Editing a minibinder against a DUF4332 domain-containing protein

The target was a DUF4332 domain-containing protein from Cyanophyceae.

Target sequence: MYSKAKIPRNTTQPCNWSIDQLPGLSPQDRTKLKGVGIKTTGQLLQTASTPQLRQALANQLQIKTQYVNKWVALADLARLPGIGSQYCGLVLHAGVCSVNQLAQTPIHRLHQQILRLQVTMMQRKDLCPQVDQVASWIKQARDLAEKHEL

Starting binder: MRSLEERRRKLKKAFPELADLIDELFDLVERRVAAGELVVDERIEDVFERGLKRGNEGQFYYVRDVVMEYLEEAKRAQ

Folding the sequences together gives this model.
Amino acid sequence: MYSKAKIPRNTTQPCNWSIDQLPGLSPQDRTKLKGVGIKTTGQLLQTASTPQLRQALANQLQIKTQYVNKWVALADLARLPGIGSQYCGLVLHAGVCSVNQLAQTPIHRLHQQILRLQVTMMQRKDLCPQVDQVASWIKQARDLAEKHEL
Amino acid sequence: MRSLEERRRKLKKAFPELADLIDELFDLVERRVAAGELVVDERIEDVFERGLKRGNEGQFYYVRDVVMEYLEEAKRAQ
């Protein structure tokens, strides 16, 4: 009746990435973020956790808030292990800007938008994530969103 | 280097629900480029802001990226 009787549920464990691994930042953008003490996606999310804080960061960096908003969206999505730094840009460009939004997104709708994007803009249908991979991302998003509310 | 016309056509295929904003944006960008100016002016920025506030803002980040990439590539070609 000891430890083997209850195995903890597998739950989504959020990832934390170096800012150098996040797509969509120029070398100058990375230098600016590091200069204010932001070296990881976790630090970015912590520093810019609200719309007001995102605006404050943008003012501090002397850039438009829309650029910080994009970085925060990428960093948020990259927390999911199945997405990470590899897929956060693709998921964003498919129209999903947060883990909370992803958790509410129909699997086949997201997969179809990703496929359309891969075929029309990137011409790499062979690199399109499969439906079950997209389903796994959405499951991870739902798991993480439930933890945050609790 | 892909032309602005090719990029516009592909973006409209990828995001048909944004076609009106993509066309407005590319018309403005083409005018600046035709005048020899590789800049994002106030009118172009207004389209960016409107696109990012429509319910598919993540897709419009990509539309903006495509325009910014073109302008950066064109600047390097000078």

All structures and binding effects here were computed, not measured.

The first mutant combined Arg2→Tyr, Tyr61→Glu and Tyr62→Trp. Binder Arg2 had grazed target Gln123, while in helix 4, Tyr61 lay against target Lys70 and Leu92, and Tyr62 against target His93, Leu117 and Met121. The trio seemed to hurt predicted binding badly. Glu61 and Trp62 kept those partners and Tyr2 had none, so the contacts hardly explained the drop.

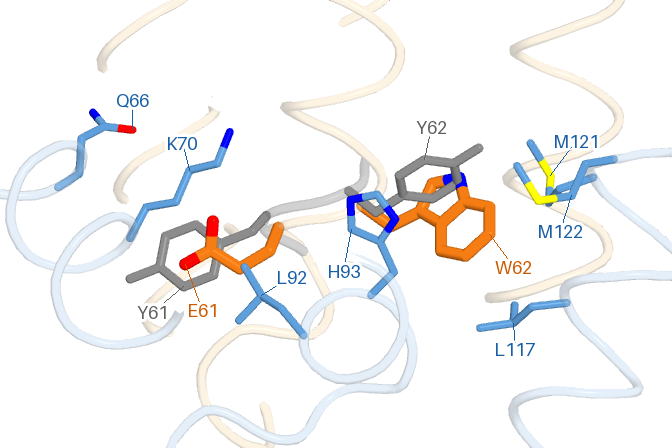
Tyr62→Trp and Tyr61→Glu (old side chains gray, new orange) near target Lys70, Leu92 and His93 (blue). Only one of the repeated predictions is pictured each time, with dashes for its possible hydrogen bonds; the text follows the consensus of the predictions, so the two can differ.

Arg64→Gln replaced a helix 4 residue that hydrogen-bonded to target Gln66 and leaned on target Tyr67. Modelled binding was probably indistinguishable from the running best, still the starting design. Gln64 only brushed the target, but binder Glu45 and Tyr61 gained hydrogen bonds to target Gln66, perhaps compensating.

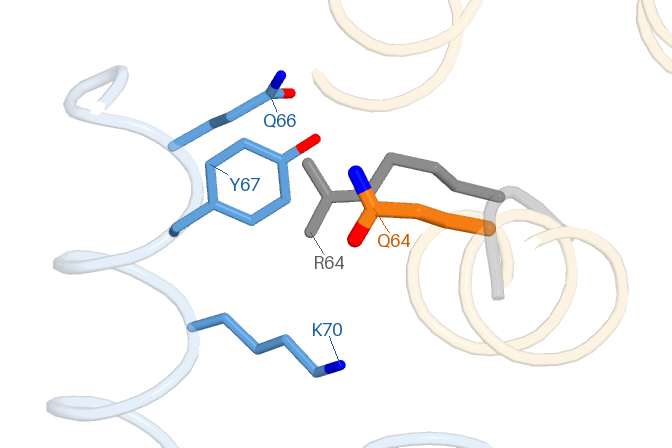
Arg64→Gln near target Gln66, Tyr67 and Lys70.

The next mutant joined Arg64→Gln with Lys10→Leu, where helix 1 met target Met121, and Tyr61→Phe, over target Lys70 and Leu92. The predicted effect was favorable, and all three edits entered the running best. Leu10 kept its partner, Phe61 added target Asn69, and binder Arg2 bonded to the target's Met121 backbone. Less polar side chains may have suited the target's methionine and leucine, though no single edit could be credited.

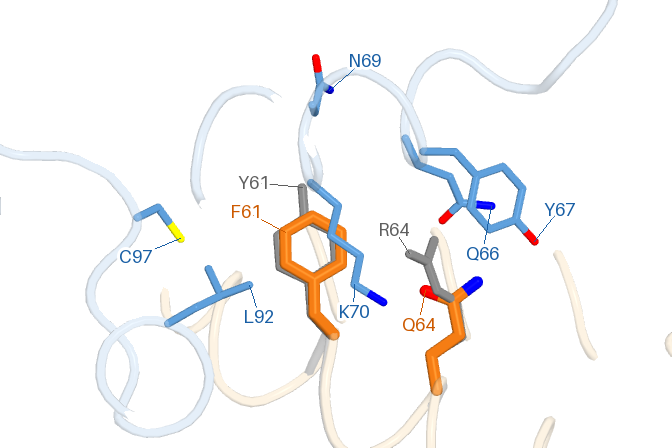
Tyr61→Phe and Arg64→Gln near target Gln66, Asn69, Lys70 and Leu92.

Phe15→His altered a loop residue resting on target Gln113 and Leu117. Computed binding showed essentially no change, and the edit was dropped. His15 only skimmed target Arg116 and Leu117, suggesting that the phenyl ring's packing was dispensable.

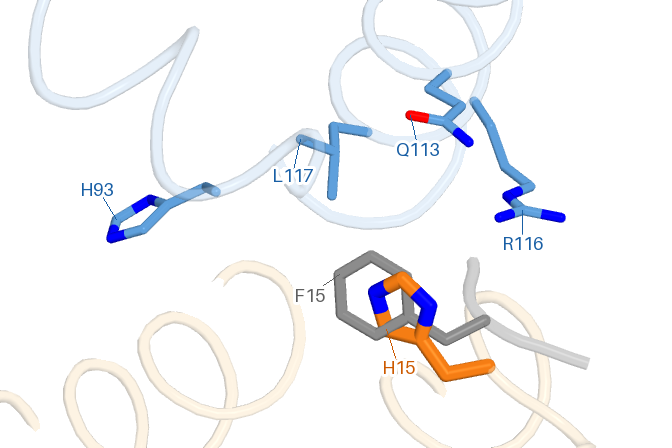
Phe15→His near target Gln113, Arg116 and Leu117.

Leu11→Tyr enlarged a helix 1 residue touching target Met121. It appeared to weaken predicted binding. Tyr11 found no lasting contact, and binder Glu45 traded its salt bridge with target Lys64 for hydrogen bonds nearby. The rigid ring possibly fitted poorly where leucine had met the methionine.

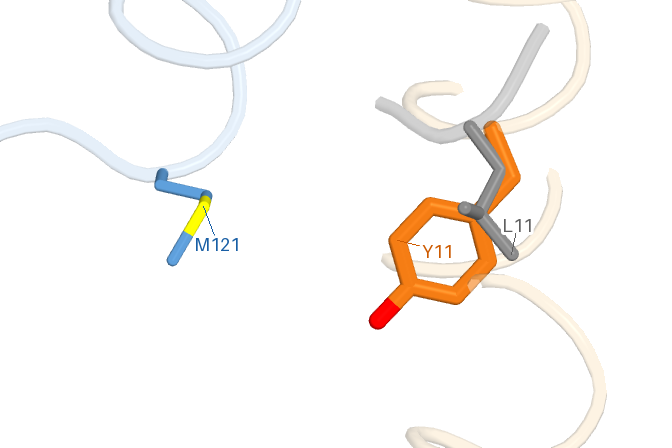
Leu11→Tyr near target Met121.

Leu52→Tyr, Phe61→Val and Gln64→Thr came together. Leu52, in helix 3, had rested on target Gln66, Phe61 had covered target Asn69, Lys70 and Leu92, and Gln64 had brushed target Gln66 and Tyr67. The mutant was predicted to bind far more loosely than the running best. Tyr52 kept its partner, Val61 reached only target Lys70, and Thr64 lost touch. Valine may have been too short to replace the ring.

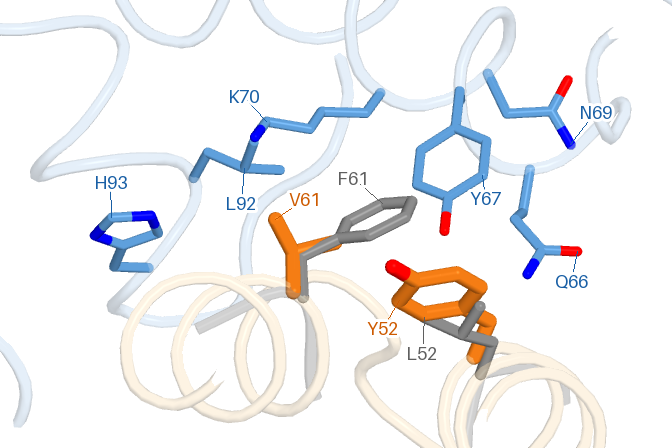
Phe61→Val and Leu52→Tyr near target Gln66, Lys70 and Leu92.

Phe61→Glu alone exchanged that same ring for an acid. Its computed effect on binding was unfavorable. Glu61 formed a salt bridge with target Lys70 but left target Asn69 and Leu92. An ion pair must repay the cost of shedding water, and this one apparently could not replace the ring's broad nonpolar surface.

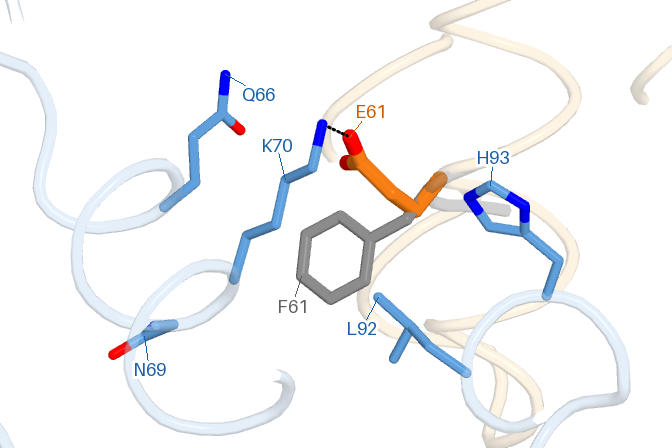
Phe61→Glu near target Asn69, Lys70 and Leu92.

Tyr62→Leu shrank the residue lying against target His93, Leu117 and Met121. Predicted affinity increased, and this became the running best. Leu62 retained only target His93, while binder Ala14 settled on target Met121 and binder Glu45 shifted toward target Tyr67, losing its salt bridge. A smaller hydrophobic side chain may have let the neighboring helices sit better, despite touching less itself.

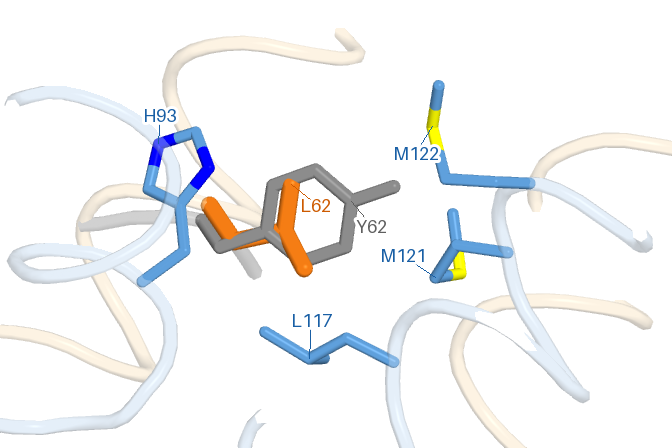
Tyr62→Leu near target His93, Leu117 and Met121.

Glu17→Asp, Phe61→Arg and Leu62→Ala changed a loop residue grazing target Arg116 and the pair covering target Lys70, Leu92 and His93. The set seemed neutral for modelled binding and was not kept. Asp17 lost contact, and Ala62 still met target His93. Arg61 preserved the ring's partners and hydrogen-bonded to target Gln66, so its long hydrocarbon stem plausibly stood in for phenylalanine.

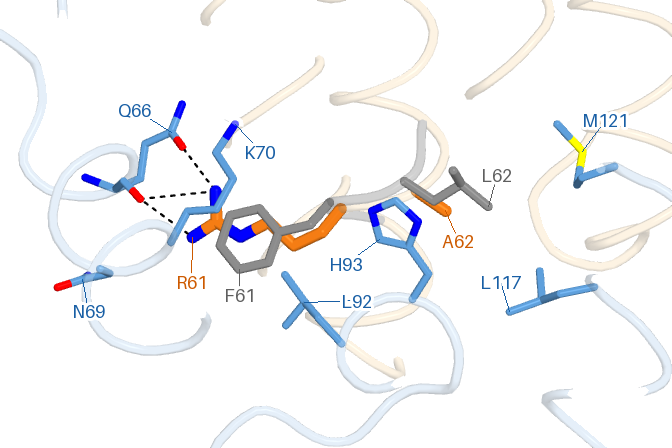
Phe61→Arg and Leu62→Ala near target Gln66, Lys70, Leu92 and His93.

Leu11→Met, Ala14→Glu and Leu62→Gln followed. Leu11 and Ala14 had touched target Met121, the Ala14 backbone had bonded to target Arg116, and Leu62 had met target His93. Predicted binding was probably level with the running best, which stayed. Met11 and Gln62 kept their partners, and Glu14 formed a salt bridge with target Arg116. Lost packing on target Leu117 and Thr120 may have offset that gain.

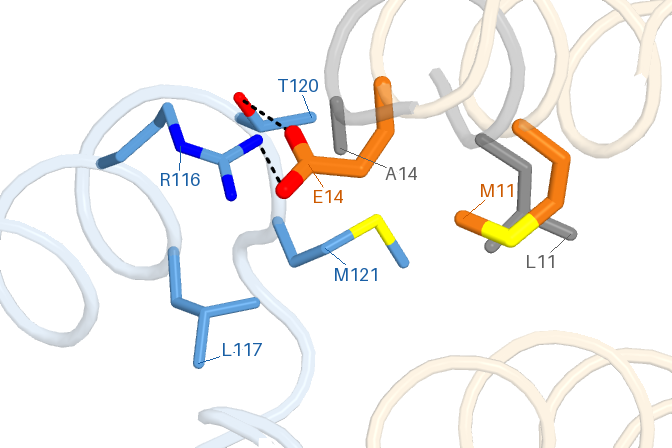
Ala14→Glu and Leu11→Met near target Arg116 and Met121.

Another mutant carried Leu10→Arg, Phe15→His and Gly55→Met. Leu10 had lain on target Met121 and Phe15 on target Leu117, while loop residue Gly55 had no stable partner. The modelled effect was favorable, and all three were carried forward. Arg10 lay along target Met121 and Gln123, hydrogen-bonding to the former's backbone and to the latter. His15 grazed target Arg116, and Met55 stayed free. Arginine, with a nonpolar stem and polar tip, was the likeliest contributor, but was never tested alone.

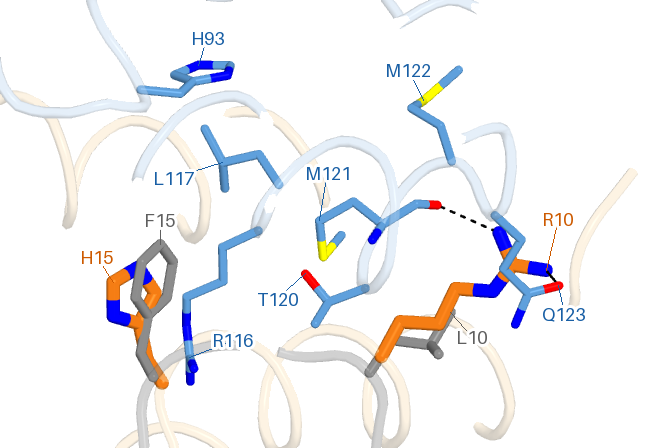
Leu10→Arg and Phe15→His near target Arg116, Met121 and Gln123.

Lys13→Arg edited a helix 1 residue that touched target Thr120 and bonded through its backbone to target Arg116. No real change in binding was predicted, so lysine stayed. Arg13 bonded to the target's Thr120 backbone instead, apparently an even trade.

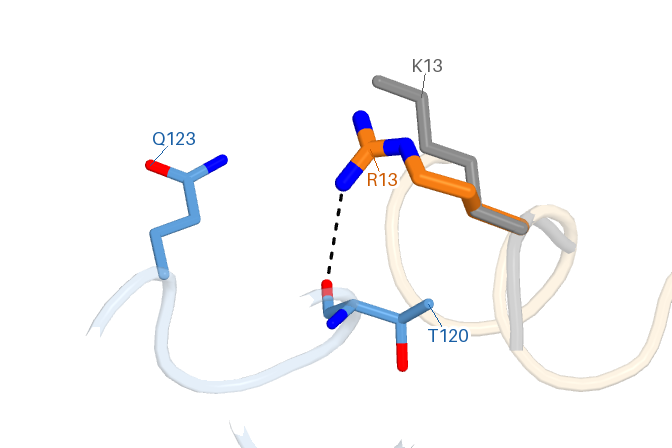
Lys13→Arg near target Thr120 and Gln123.

Glu69→Asp shortened a helix 4 residue without lasting target contacts. It looked neutral for predicted binding and was set aside. Asp69 kept the charge and also stayed off the target, which likely explained the result.

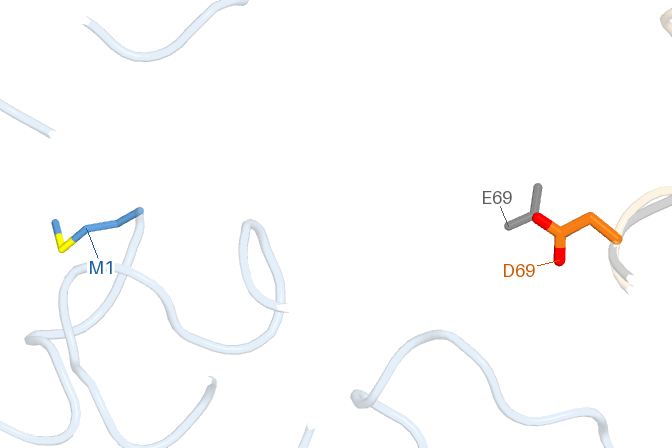
Glu69→Asp with target Met1.

Leu62→Tyr, Gln64→Arg and Met68→Glu all fell in helix 4. Leu62 now touched target His93 and Met121, Gln64 bonded to target Gln66 and leaned on target Tyr67, and Met68 had no steady partner. Computed binding was far looser than for the running best. The mutant could not be placed reliably, leaving its contacts unknown. Two edits restored starting residues, so renewed bulk, the new acid or both might have been responsible.

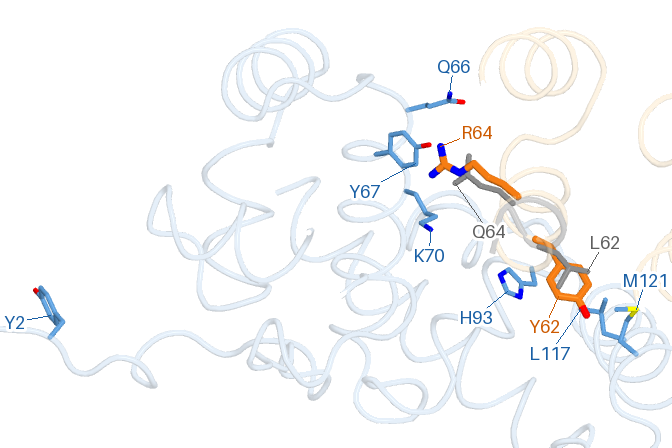
Gln64→Arg and Leu62→Tyr near target Gln66, Tyr67, His93 and Met121.

Pro16→Ser, Phe61→His and Leu62→Asn altered a loop residue skimming target Arg116 and the pair against target Lys70, Leu92, His93 and Met121. The predicted effect was strongly unfavorable. Again no dependable binding geometry emerged. Making both central residues polar may have weakened hydrophobic packing, though losing proline could also have loosened the loop.

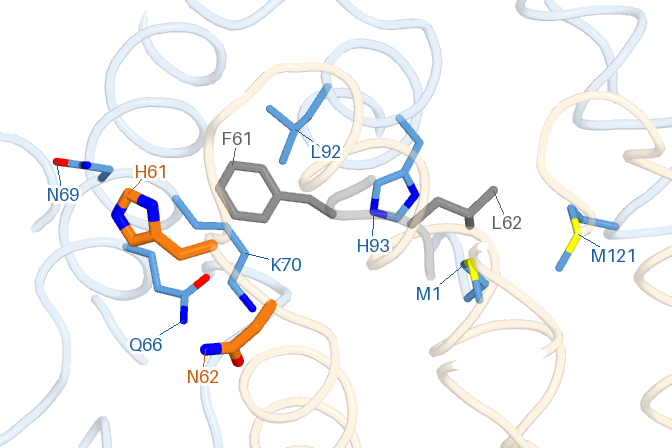
Phe61→His and Leu62→Asn, laid onto the earlier design's pose, near target Lys70, Leu92 and His93.

Glu6→Ser, Glu42→Tyr and Gly58→Tyr changed light contacts in helices 1, 3 and 4. Glu6 had grazed target Gln123, Glu42 target Lys64, and Gly58 target Leu92, His93, Gly95 and Cys97. Modelled affinity decreased sharply. Of the new residues, only Tyr58 met the target, at Gly95, while binder Asn56 lost its bond to that glycine's backbone and binder Lys13 left target Arg116 and Thr120. A ring in glycine's place may have wedged the surfaces apart.

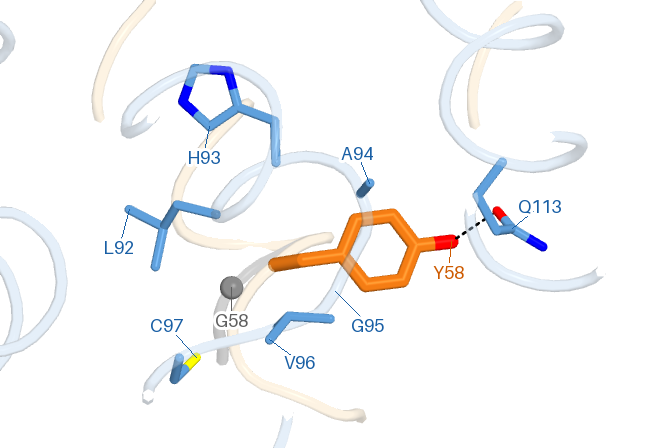
Gly58→Tyr near target Leu92, His93, Gly95 and Cys97.

The best design overall carried Lys10→Arg, Phe15→His, Gly55→Met, Tyr61→Phe, Tyr62→Leu and Arg64→Gln. It was predicted to bind far better than the start, with a confidently modelled interface.

Final binder: MRSLEERRRRLKKAHPELADLIDELFDLVERRVAAGELVVDERIEDVFERGLKRMNEGQFFLVQDVVMEYLEEAKRAQ

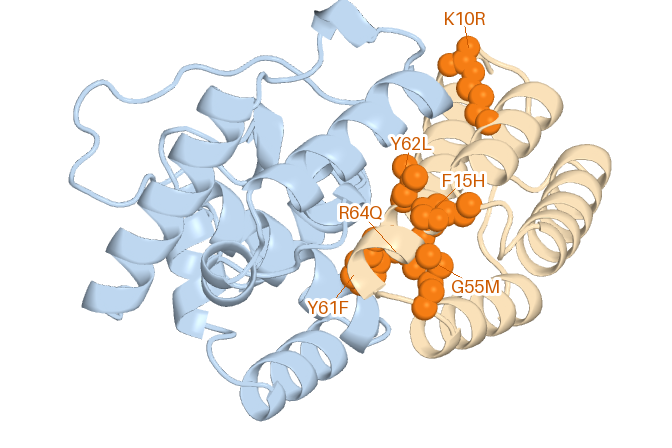
The final complex, with the target pale blue, the binder pale orange and side chains that differ from the start as orange spheres.

The predictions favored a nonpolar center on binder helix 4, with phenylalanine at 61 over target Lys70 and Leu92, and leucine rather than tyrosine at 62 against target His93 and Met121. Arginine at 61 and alanine or glutamine at 62 were tolerated in combinations. On helix 1, they favored arginine at 10 and leucine or methionine at 11, around target Met121.

Polar contacts surrounded this center. The backbones of binder Lys13 and Ala14 bonded to target Arg116, and binder Gln64 to target Gln66. Binder Asp65 paired with target Lys70 and His93, Glu45 with target Gln66 and Tyr67, Glu49 with target Lys64, and Asn56 with target Gly95, though these four were never edited. The predictions disfavored glutamate at 61 and tyrosine at 11 and, less certainly because other edits came along, valine at 61, tryptophan at 62, a histidine and asparagine pair at 61 and 62, and bulk at 58.